# Substitutions in a minibinder designed against KdsC

The target is KdsC, the 3-deoxy-D-manno-octulosonate 8-phosphate phosphatase of Pseudomonadota. The site considered here is made of helices and loops near both ends of its chain.

Target sequence: MSQKKGFDFPLDKAADIRMLILDVDGVFTDGSIIMDKNGDEHKAFNVRDGHGIKMIQRAGIQVAIITGRISPVVEQRATDLGIEYVIQKCLNKAEGLARLEHESGIPASQCAMMGDDVIDLPPMYACGLSLAPADAHLSVLNHVDWISDHPGGRGAIRQAAEGLLLAIDAWDEVVFKRYNVSPEDCGW

Starting minibinder, 63 residues: MLVEFGRDLANVGVREGRVTVQMKTEAGERVFHKFLSIEEFRQKMPKLYEQLVANPEYREHFQ

Folding the sequences together gives this model.
Amino acid sequence: MSQKKGFDFPLDKAADIRMLILDVDGVFTDGSIIMDKNGDEHKAFNVRDGHGIKMIQRAGIQVAIITGRISPVVEQRATDLGIEYVIQKCLNKAEGLARLEHESGIPASQCAMMGDDVIDLPPMYACGLSLAPADAHLSVLNHVDWISDHPGGRGAIRQAAEGLLLAIDAWDEVVFKRYNVSPEDCGW
Amino acid sequence: MLVEFGRDLANVGVREGRVTVQMKTEAGERVFHKFLSIEEFRQKMPKLYEQLVANPEYREHFQ
Repeated sequence: MSQKKGFDFPLDKAADIRMLILDVDGVFTDGSIIMDKNGDEHKAFNVRDGHGIKMIQRAGIQVAIITGRISPVVEQRATDLGIEYVIQKCLNKAEGLARLEHESGIPASQCAMMGDDVIDLPPMYACGLSLAPADAHLSVLNHVDWISDHPGGRGAIRQAAEGLLLAIDAWDEVVFKRYNVSPEDCGW
Repeated sequence: MLVEFGRDLANVGVREGRVTVQMKTEAGERVFHKFLSIEEFRQKMPKLYEQLVANPEYREHFQ
């Protein structure tokens, strides 16, 4: 039995991770599709998840997005967060992962992926670390290496980011040095 | 590597020869220990080290 949850992050499997790959709907967001009367989509992103992304980027971990949908809001959020690799309109996420490997030079074995639904399972089988928010579909929850205490769009990414910082021994440099906050102060 | 260590829970990672141990006590206290080398880890927490290397799956991390 190797599945972990919450603050029992898989430090051994995460030690060699160089990239965090994220789905959007159900991971960056709570999975809601919000449309206005003009047919424009809106998405709600979590600011603490965003800060977690910035923290792991400062530690040298690349961040990527693979999503089956297309949205200008996603492009803007990725730009705001400095996310270099964004693959939208990707229904075959295993192909998306292969593109990321080629473009980044980072093998799938050094990628962590957070996903919430069955479309995320094929690339997760190849990743070195698989992660899920608390409210992911049961098929994903039964498979992943680690499940966050938090739902998608409301802290799951942040908790994973903190776990990664611990696993690569970057907490002191990235968090403590700037904010004088220990892992224990954050529940770790 | 998540293992029971006495009445506590130990979560251990090894990266580039450095060792991180997250201890969670039965009473719920959480403490991190960081070691700059596997040798330092072995010297400072020998019983935990011996428990980990006794498991073939975990032993590879300490080579």

Every structure and binding outcome described here is computed, not measured. Each candidate carries one substitution and is compared with the reference, the best design up to that point. The first reference is the starting design, which the prediction cannot place reliably on the target.

## Strands 2 and 4 of the binder

Changing binder leucine 9 to arginine is predicted to strengthen binding. The binder now takes a defined position, with Arg9 on strand 2 forming a salt bridge to target Asp8. This charge pair, which leucine cannot make, probably helps locate the binder. The candidate becomes the reference, and Arg9 is carried forward.

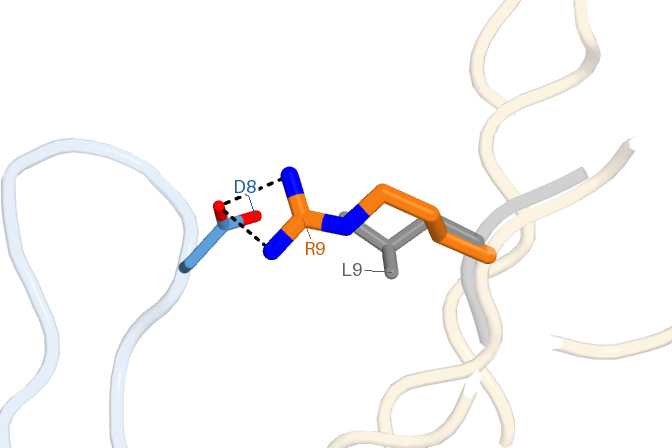
Leucine 9 to arginine beside target Asp8, with the old side chain in gray, the new one in orange and the target in blue. In every panel, a dashed line is a polar contact in that particular model; only those that persist from model to model count as bonds in the text.

On strand 4, phenylalanine 32 to tyrosine comes out far behind in the prediction. Binder Phe32 rests against target Leu166, Pro183 and Trp188, and its backbone hydrogen bonds to Glu184. With tyrosine there is no dependable placement, perhaps because the ring's nonpolar surroundings in this reference leave a hydroxyl without a partner.

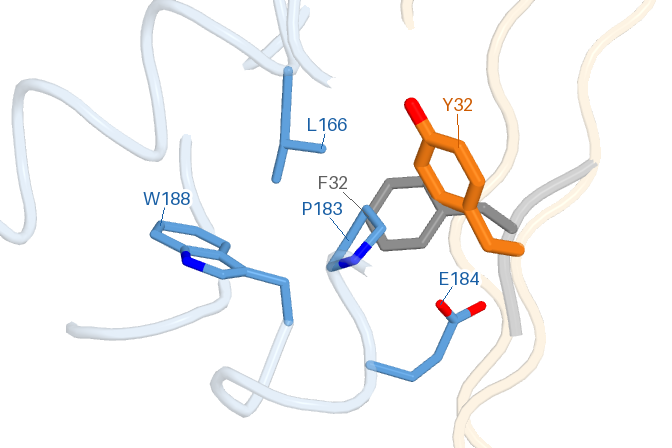
Phenylalanine 32 to tyrosine, with target Leu166, Pro183, Glu184 and Trp188.

## Contacts with the target's N-terminal segment

Methionine 1 to lysine, on strand 1, is computed to be strongly unfavorable. Binder Met1 lies against target Asp12 and hydrogen bonds to it through the backbone. Lysine might be expected to pair with that aspartate, yet the complex becomes uncertain, so a nearby opposite charge appears not to be enough.

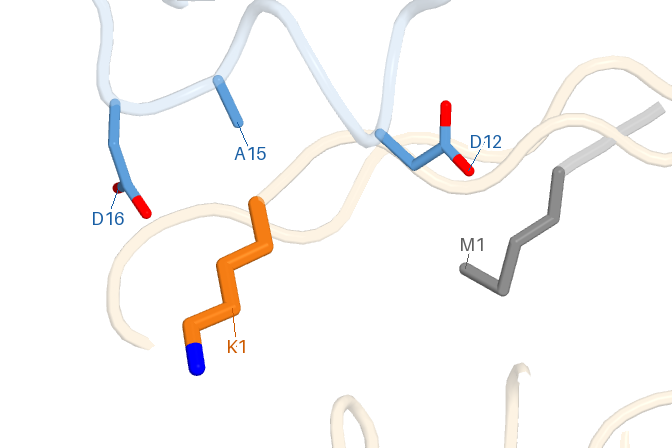
Methionine 1 to lysine, overlaid on the reference pose, with target Asp12, Ala15 and Asp16.

Lengthening asparagine 11 to glutamine is predicted to weaken binding greatly. From strand 2, binder Asn11 hydrogen bonds to the backbone of target Phe9 and touches Leu11. The candidate has no settled position, possibly because the extra methylene carries the amide past its partner.

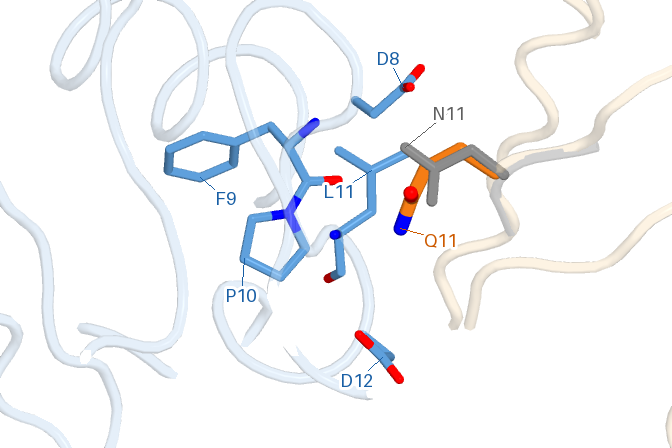
Asparagine 11 to glutamine, overlaid on the reference pose, with target Asp8 through Asp12.

Glutamine 22 to histidine, on strand 3, comes out behind in the prediction. A hydrogen bond to the backbone of target Phe7 gives way to contact with Trp188, and binder Phe32 loses its backbone hydrogen bond to target Glu184. The rigid, polar ring may fit this space poorly and disturb the neighboring strand.

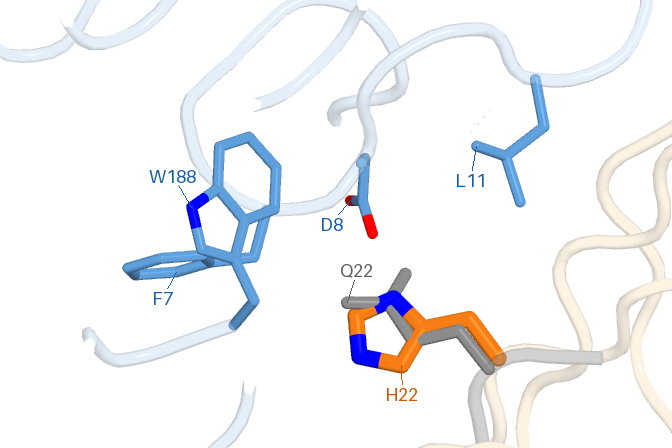
Glutamine 22 to histidine, with target Phe7, Asp8, Leu11 and Trp188.

## Acidic side chains and exposed backbone on the target

A large weakening of binding is predicted for lysine 34 to glutamate. Binder Lys34, on strand 4, forms salt bridges with target Asp169 and Asp172. Glutamate would put a negative charge beside both, and repulsion is the likely reason the binder no longer docks reliably.

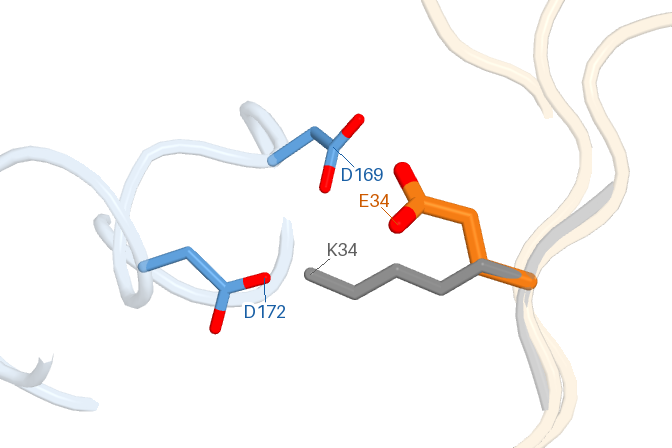
Lysine 34 to glutamate, overlaid on the reference pose, with target Asp169 and Asp172.

Asparagine 11 to phenylalanine is computed to be highly unfavorable. A phenyl ring cannot reproduce the hydrogen bond to the backbone of target Phe9, and although nonpolar Leu11 is close by, no credible complex emerges.

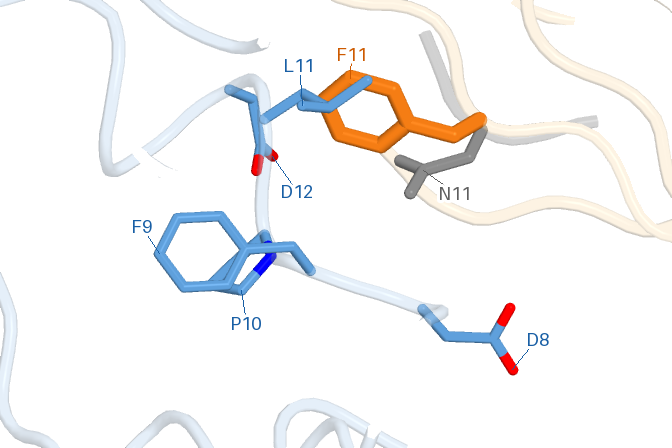
Asparagine 11 to phenylalanine, overlaid on the reference pose, with target Asp8 through Asp12.

The candidate changing asparagine 11 to tyrosine comes out far behind in the prediction. Its placement is unresolved even though the hydroxyl can hydrogen bond. Glutamine, phenylalanine and tyrosine are all larger than asparagine, which suggests that this stretch of target backbone suits a short polar side chain.

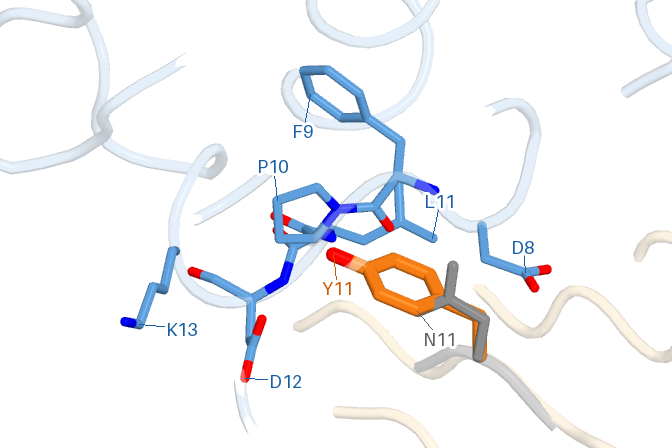
Asparagine 11 to tyrosine, overlaid on the reference pose, with target Asp8 through Lys13.

Arginine 18 to lysine leaves predicted binding essentially unchanged. Binder Arg18, on strand 3, forms a salt bridge with target Asp169, whereas lysine finds no consistent partner. Binder Arg30 meanwhile gains contact with target Gly187. The salt bridge seems either dispensable or offset by that gain, and the reference keeps arginine.

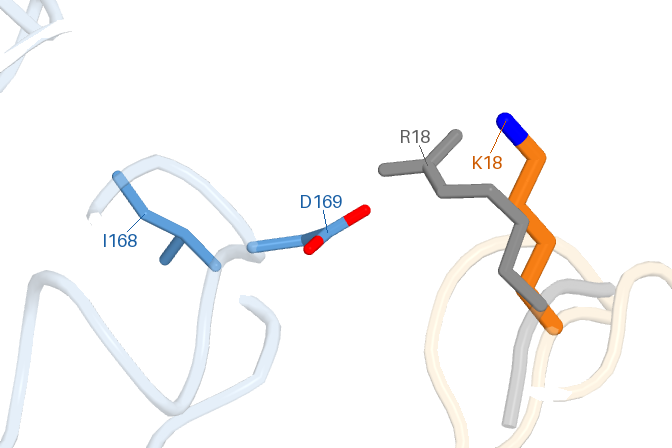
Arginine 18 to lysine, with target Ile168 and Asp169.

## The target's helices and C-terminal tail

Threonine 20 to leucine comes out about level in the prediction. Either side chain at this strand 3 position only grazes target Leu11 and Leu166, so the added nonpolar bulk appears to find little use. Elsewhere, binder Phe32 exchanges its backbone hydrogen bond to target Glu184 for simple contact, and binder His61 meets target Asp12. Thr20 stays.

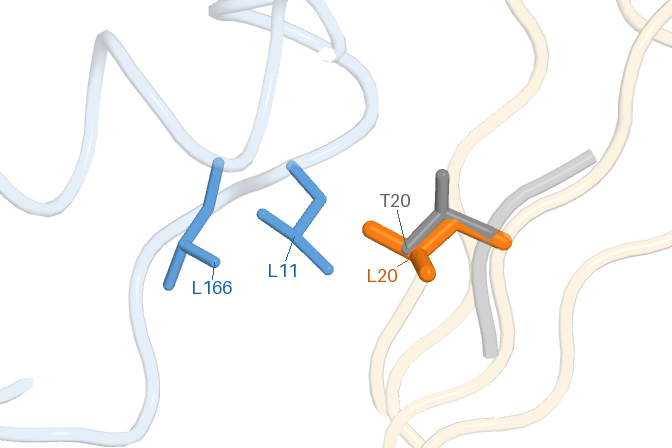
Threonine 20 to leucine, with target Leu11 and Leu166.

Binding is predicted to weaken on changing arginine 30 to isoleucine. Binder Arg30, on strand 4, lies against target Trp188, while the candidate cannot be positioned with confidence. A short, branched side chain may be unable to reach along the indole as arginine can.

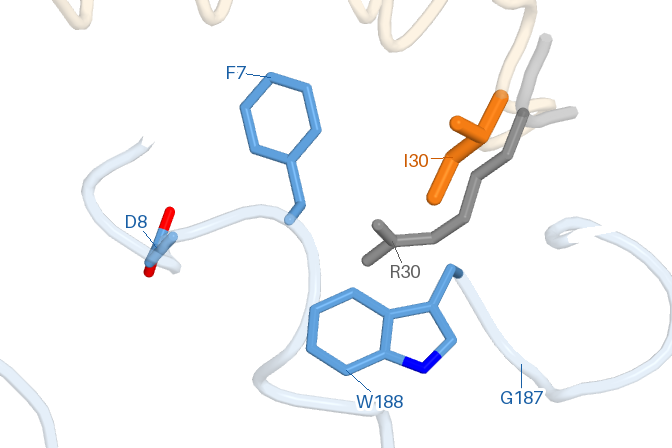
Arginine 30 to isoleucine, with target Phe7, Asp8, Gly187 and Trp188.

Arginine 15 to tyrosine, on strand 2, is computed to be unfavorable by a wide margin. Binder Arg15 hydrogen bonds to the backbone of target Ala15 and sits against Ala15 and Ile168. Tyrosine leaves the docking uncertain, presumably because a stiff ring cannot match arginine's flexible stem and hydrogen-donating tip.

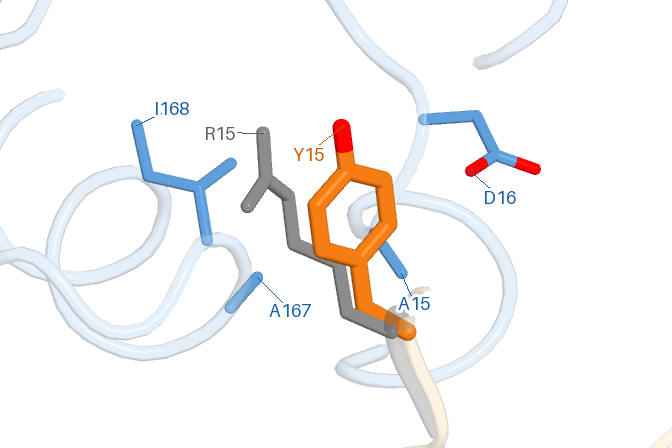
Arginine 15 to tyrosine, overlaid on the reference pose, with target Ala15, Asp16, Ala167 and Ile168.

With arginine 30 to histidine, the candidate comes out behind in the prediction. The binder adopts a different pose, in which His30 touches target Ile70 and Lys89 and pairs backbone to backbone with Gln88. Neither replacement of Arg30 preserves the original arrangement, suggesting that it helps hold the binder at the target's tail.

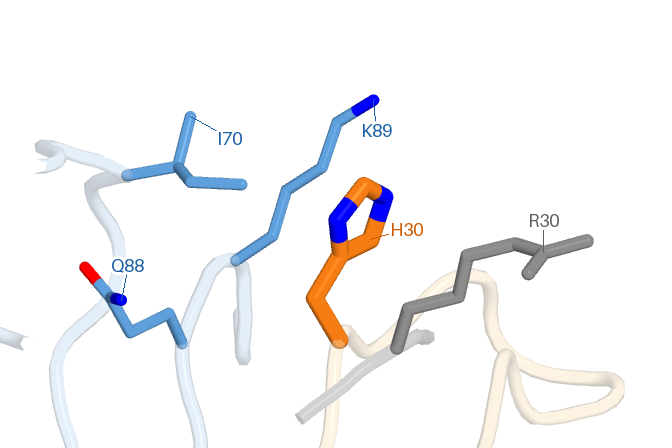
Arginine 30 to histidine, with the reference binder overlaid on the candidate's pose beside target Ile70, Gln88 and Lys89.

Methionine 1 to valine is predicted to weaken binding sharply. The contacts of binder Met1 with target Asp12 give way to an ill-defined complex. Valine is shorter and branches near the backbone, which may keep it from lying the same way.

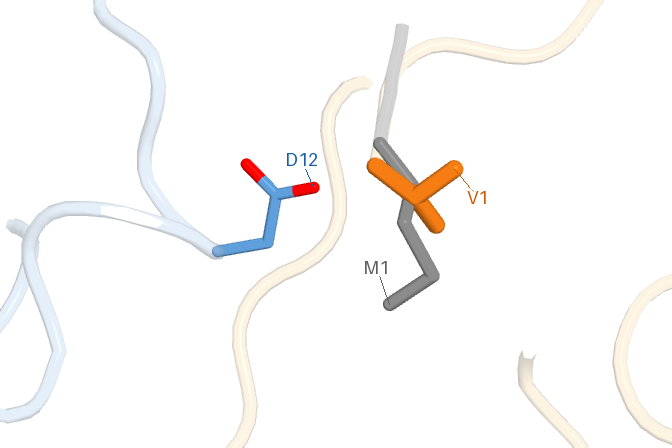
Methionine 1 to valine, with target Asp12.

The prediction puts methionine 1 to tyrosine far behind the reference. Again the binder lacks a reliable position. Charged, branched and aromatic replacements thus fare alike, a sensitivity that the modest contact with target Asp12 does not fully explain.

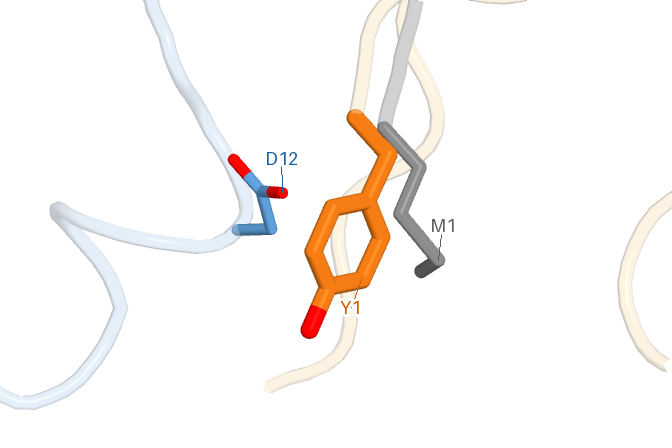
Methionine 1 to tyrosine, overlaid on the reference pose, with target Asp12.

## Strands 3 and 4 of the binder

Glutamine 22 to leucine is computed to be strongly favorable. In place of the hydrogen bond to the Phe7 backbone, binder Leu22 nestles among target Phe7, Leu11, Leu166 and Trp188. This nonpolar cluster joins both ends of the target chain and probably suits leucine better than polar glutamine or histidine.

Other contacts shift too. Binder Asn11 now touches target Phe7 and hydrogen bonds to its backbone, and binder Arg18 settles against target Asp169. Binder Met1 loses its hydrogen bond to target Asp12, and binder Phe32 no longer touches target Leu166 or Trp188. This candidate, carrying Arg9 and Leu22, becomes the reference.

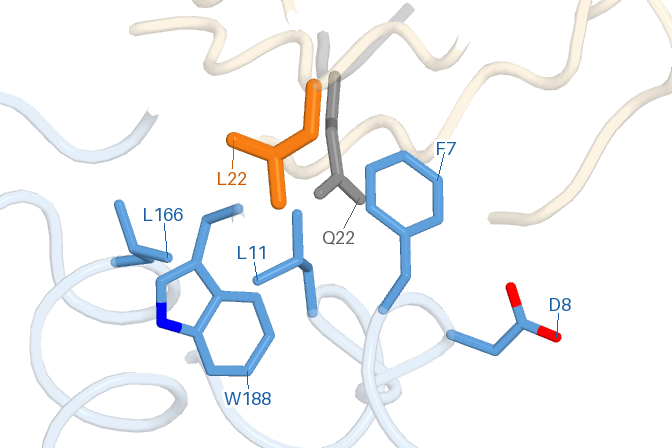
Glutamine 22 to leucine, with target Phe7, Asp8, Leu11, Leu166 and Trp188.

Methionine 23 to valine is computed to be roughly neutral. Both side chains only brush target Phe7, which suggests a minor role at the interface. Binder Leu22 loses contact with target Leu11 at no evident cost, and the reference retains Met23.

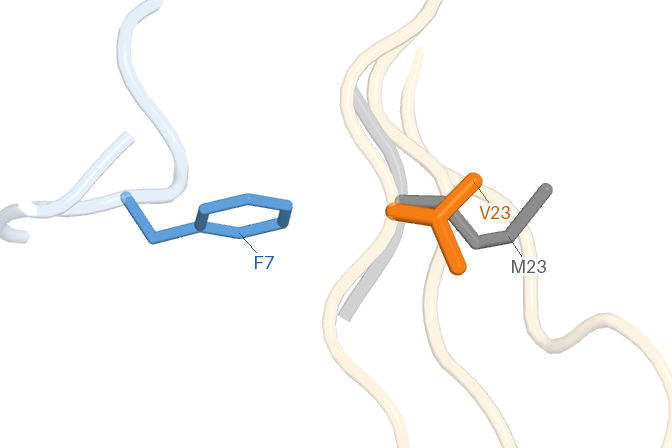
Methionine 23 to valine, with target Phe7.

Phenylalanine 32 to tyrosine, now made alongside Leu22, comes out ahead in the prediction. Binder Tyr32 keeps the contacts with target Pro183 and Glu184, including the backbone hydrogen bond to the latter, and adds a hydrogen bond to Asp172. The same substitution is computed to be strongly unfavorable alongside Gln22, where the Phe32 ring sits against target Leu166 and Trp188. With Leu22 occupying that surface, the ring plausibly lies where a hydroxyl can reach the aspartate. Tyr32 is carried forward.

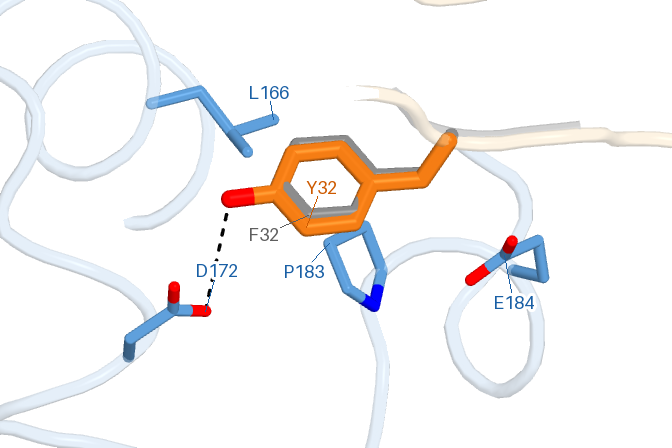
Phenylalanine 32 to tyrosine, with target Leu166, Asp172, Pro183 and Glu184.

## The interface as a whole

The best design combines leucine 9 to arginine, glutamine 22 to leucine and phenylalanine 32 to tyrosine. It comes out far ahead of the start in the prediction, and its interface is modelled with confidence.

Final sequence: MLVEFGRDRANVGVREGRVTVLMKTEAGERVYHKFLSIEEFRQKMPKLYEQLVANPEYREHFQ

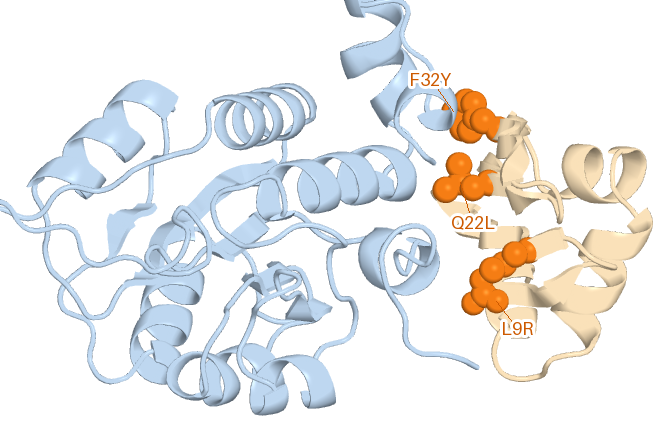
The final complex, with the target in pale blue, the binder in pale orange and the side chains that differ from the start as orange spheres.

The predictions favor a binder with a nonpolar center and well-matched polar groups around it. At the center, leucine at binder position 22 meets target Phe7, Leu166 and Trp188. Positive side chains face the target's acids, with Arg9 at Asp8 and Lys34 at Asp169 and Asp172. Exposed target backbone is served by a short amide at binder position 11 and a long arginine at position 15. Arginine at position 30 lies along the target's tail, and methionine is preferred at position 1. Tyrosine at position 32 is favored when position 22 is leucine, but not when it is glutamine.

The predictions argue against a negative charge at binder position 34, larger side chains at 11, polar ones at 22, and the tested replacements of Met1, Arg15 and Arg30. Positions 18, 20 and 23 each tolerate the one alternative examined, with no predicted gain.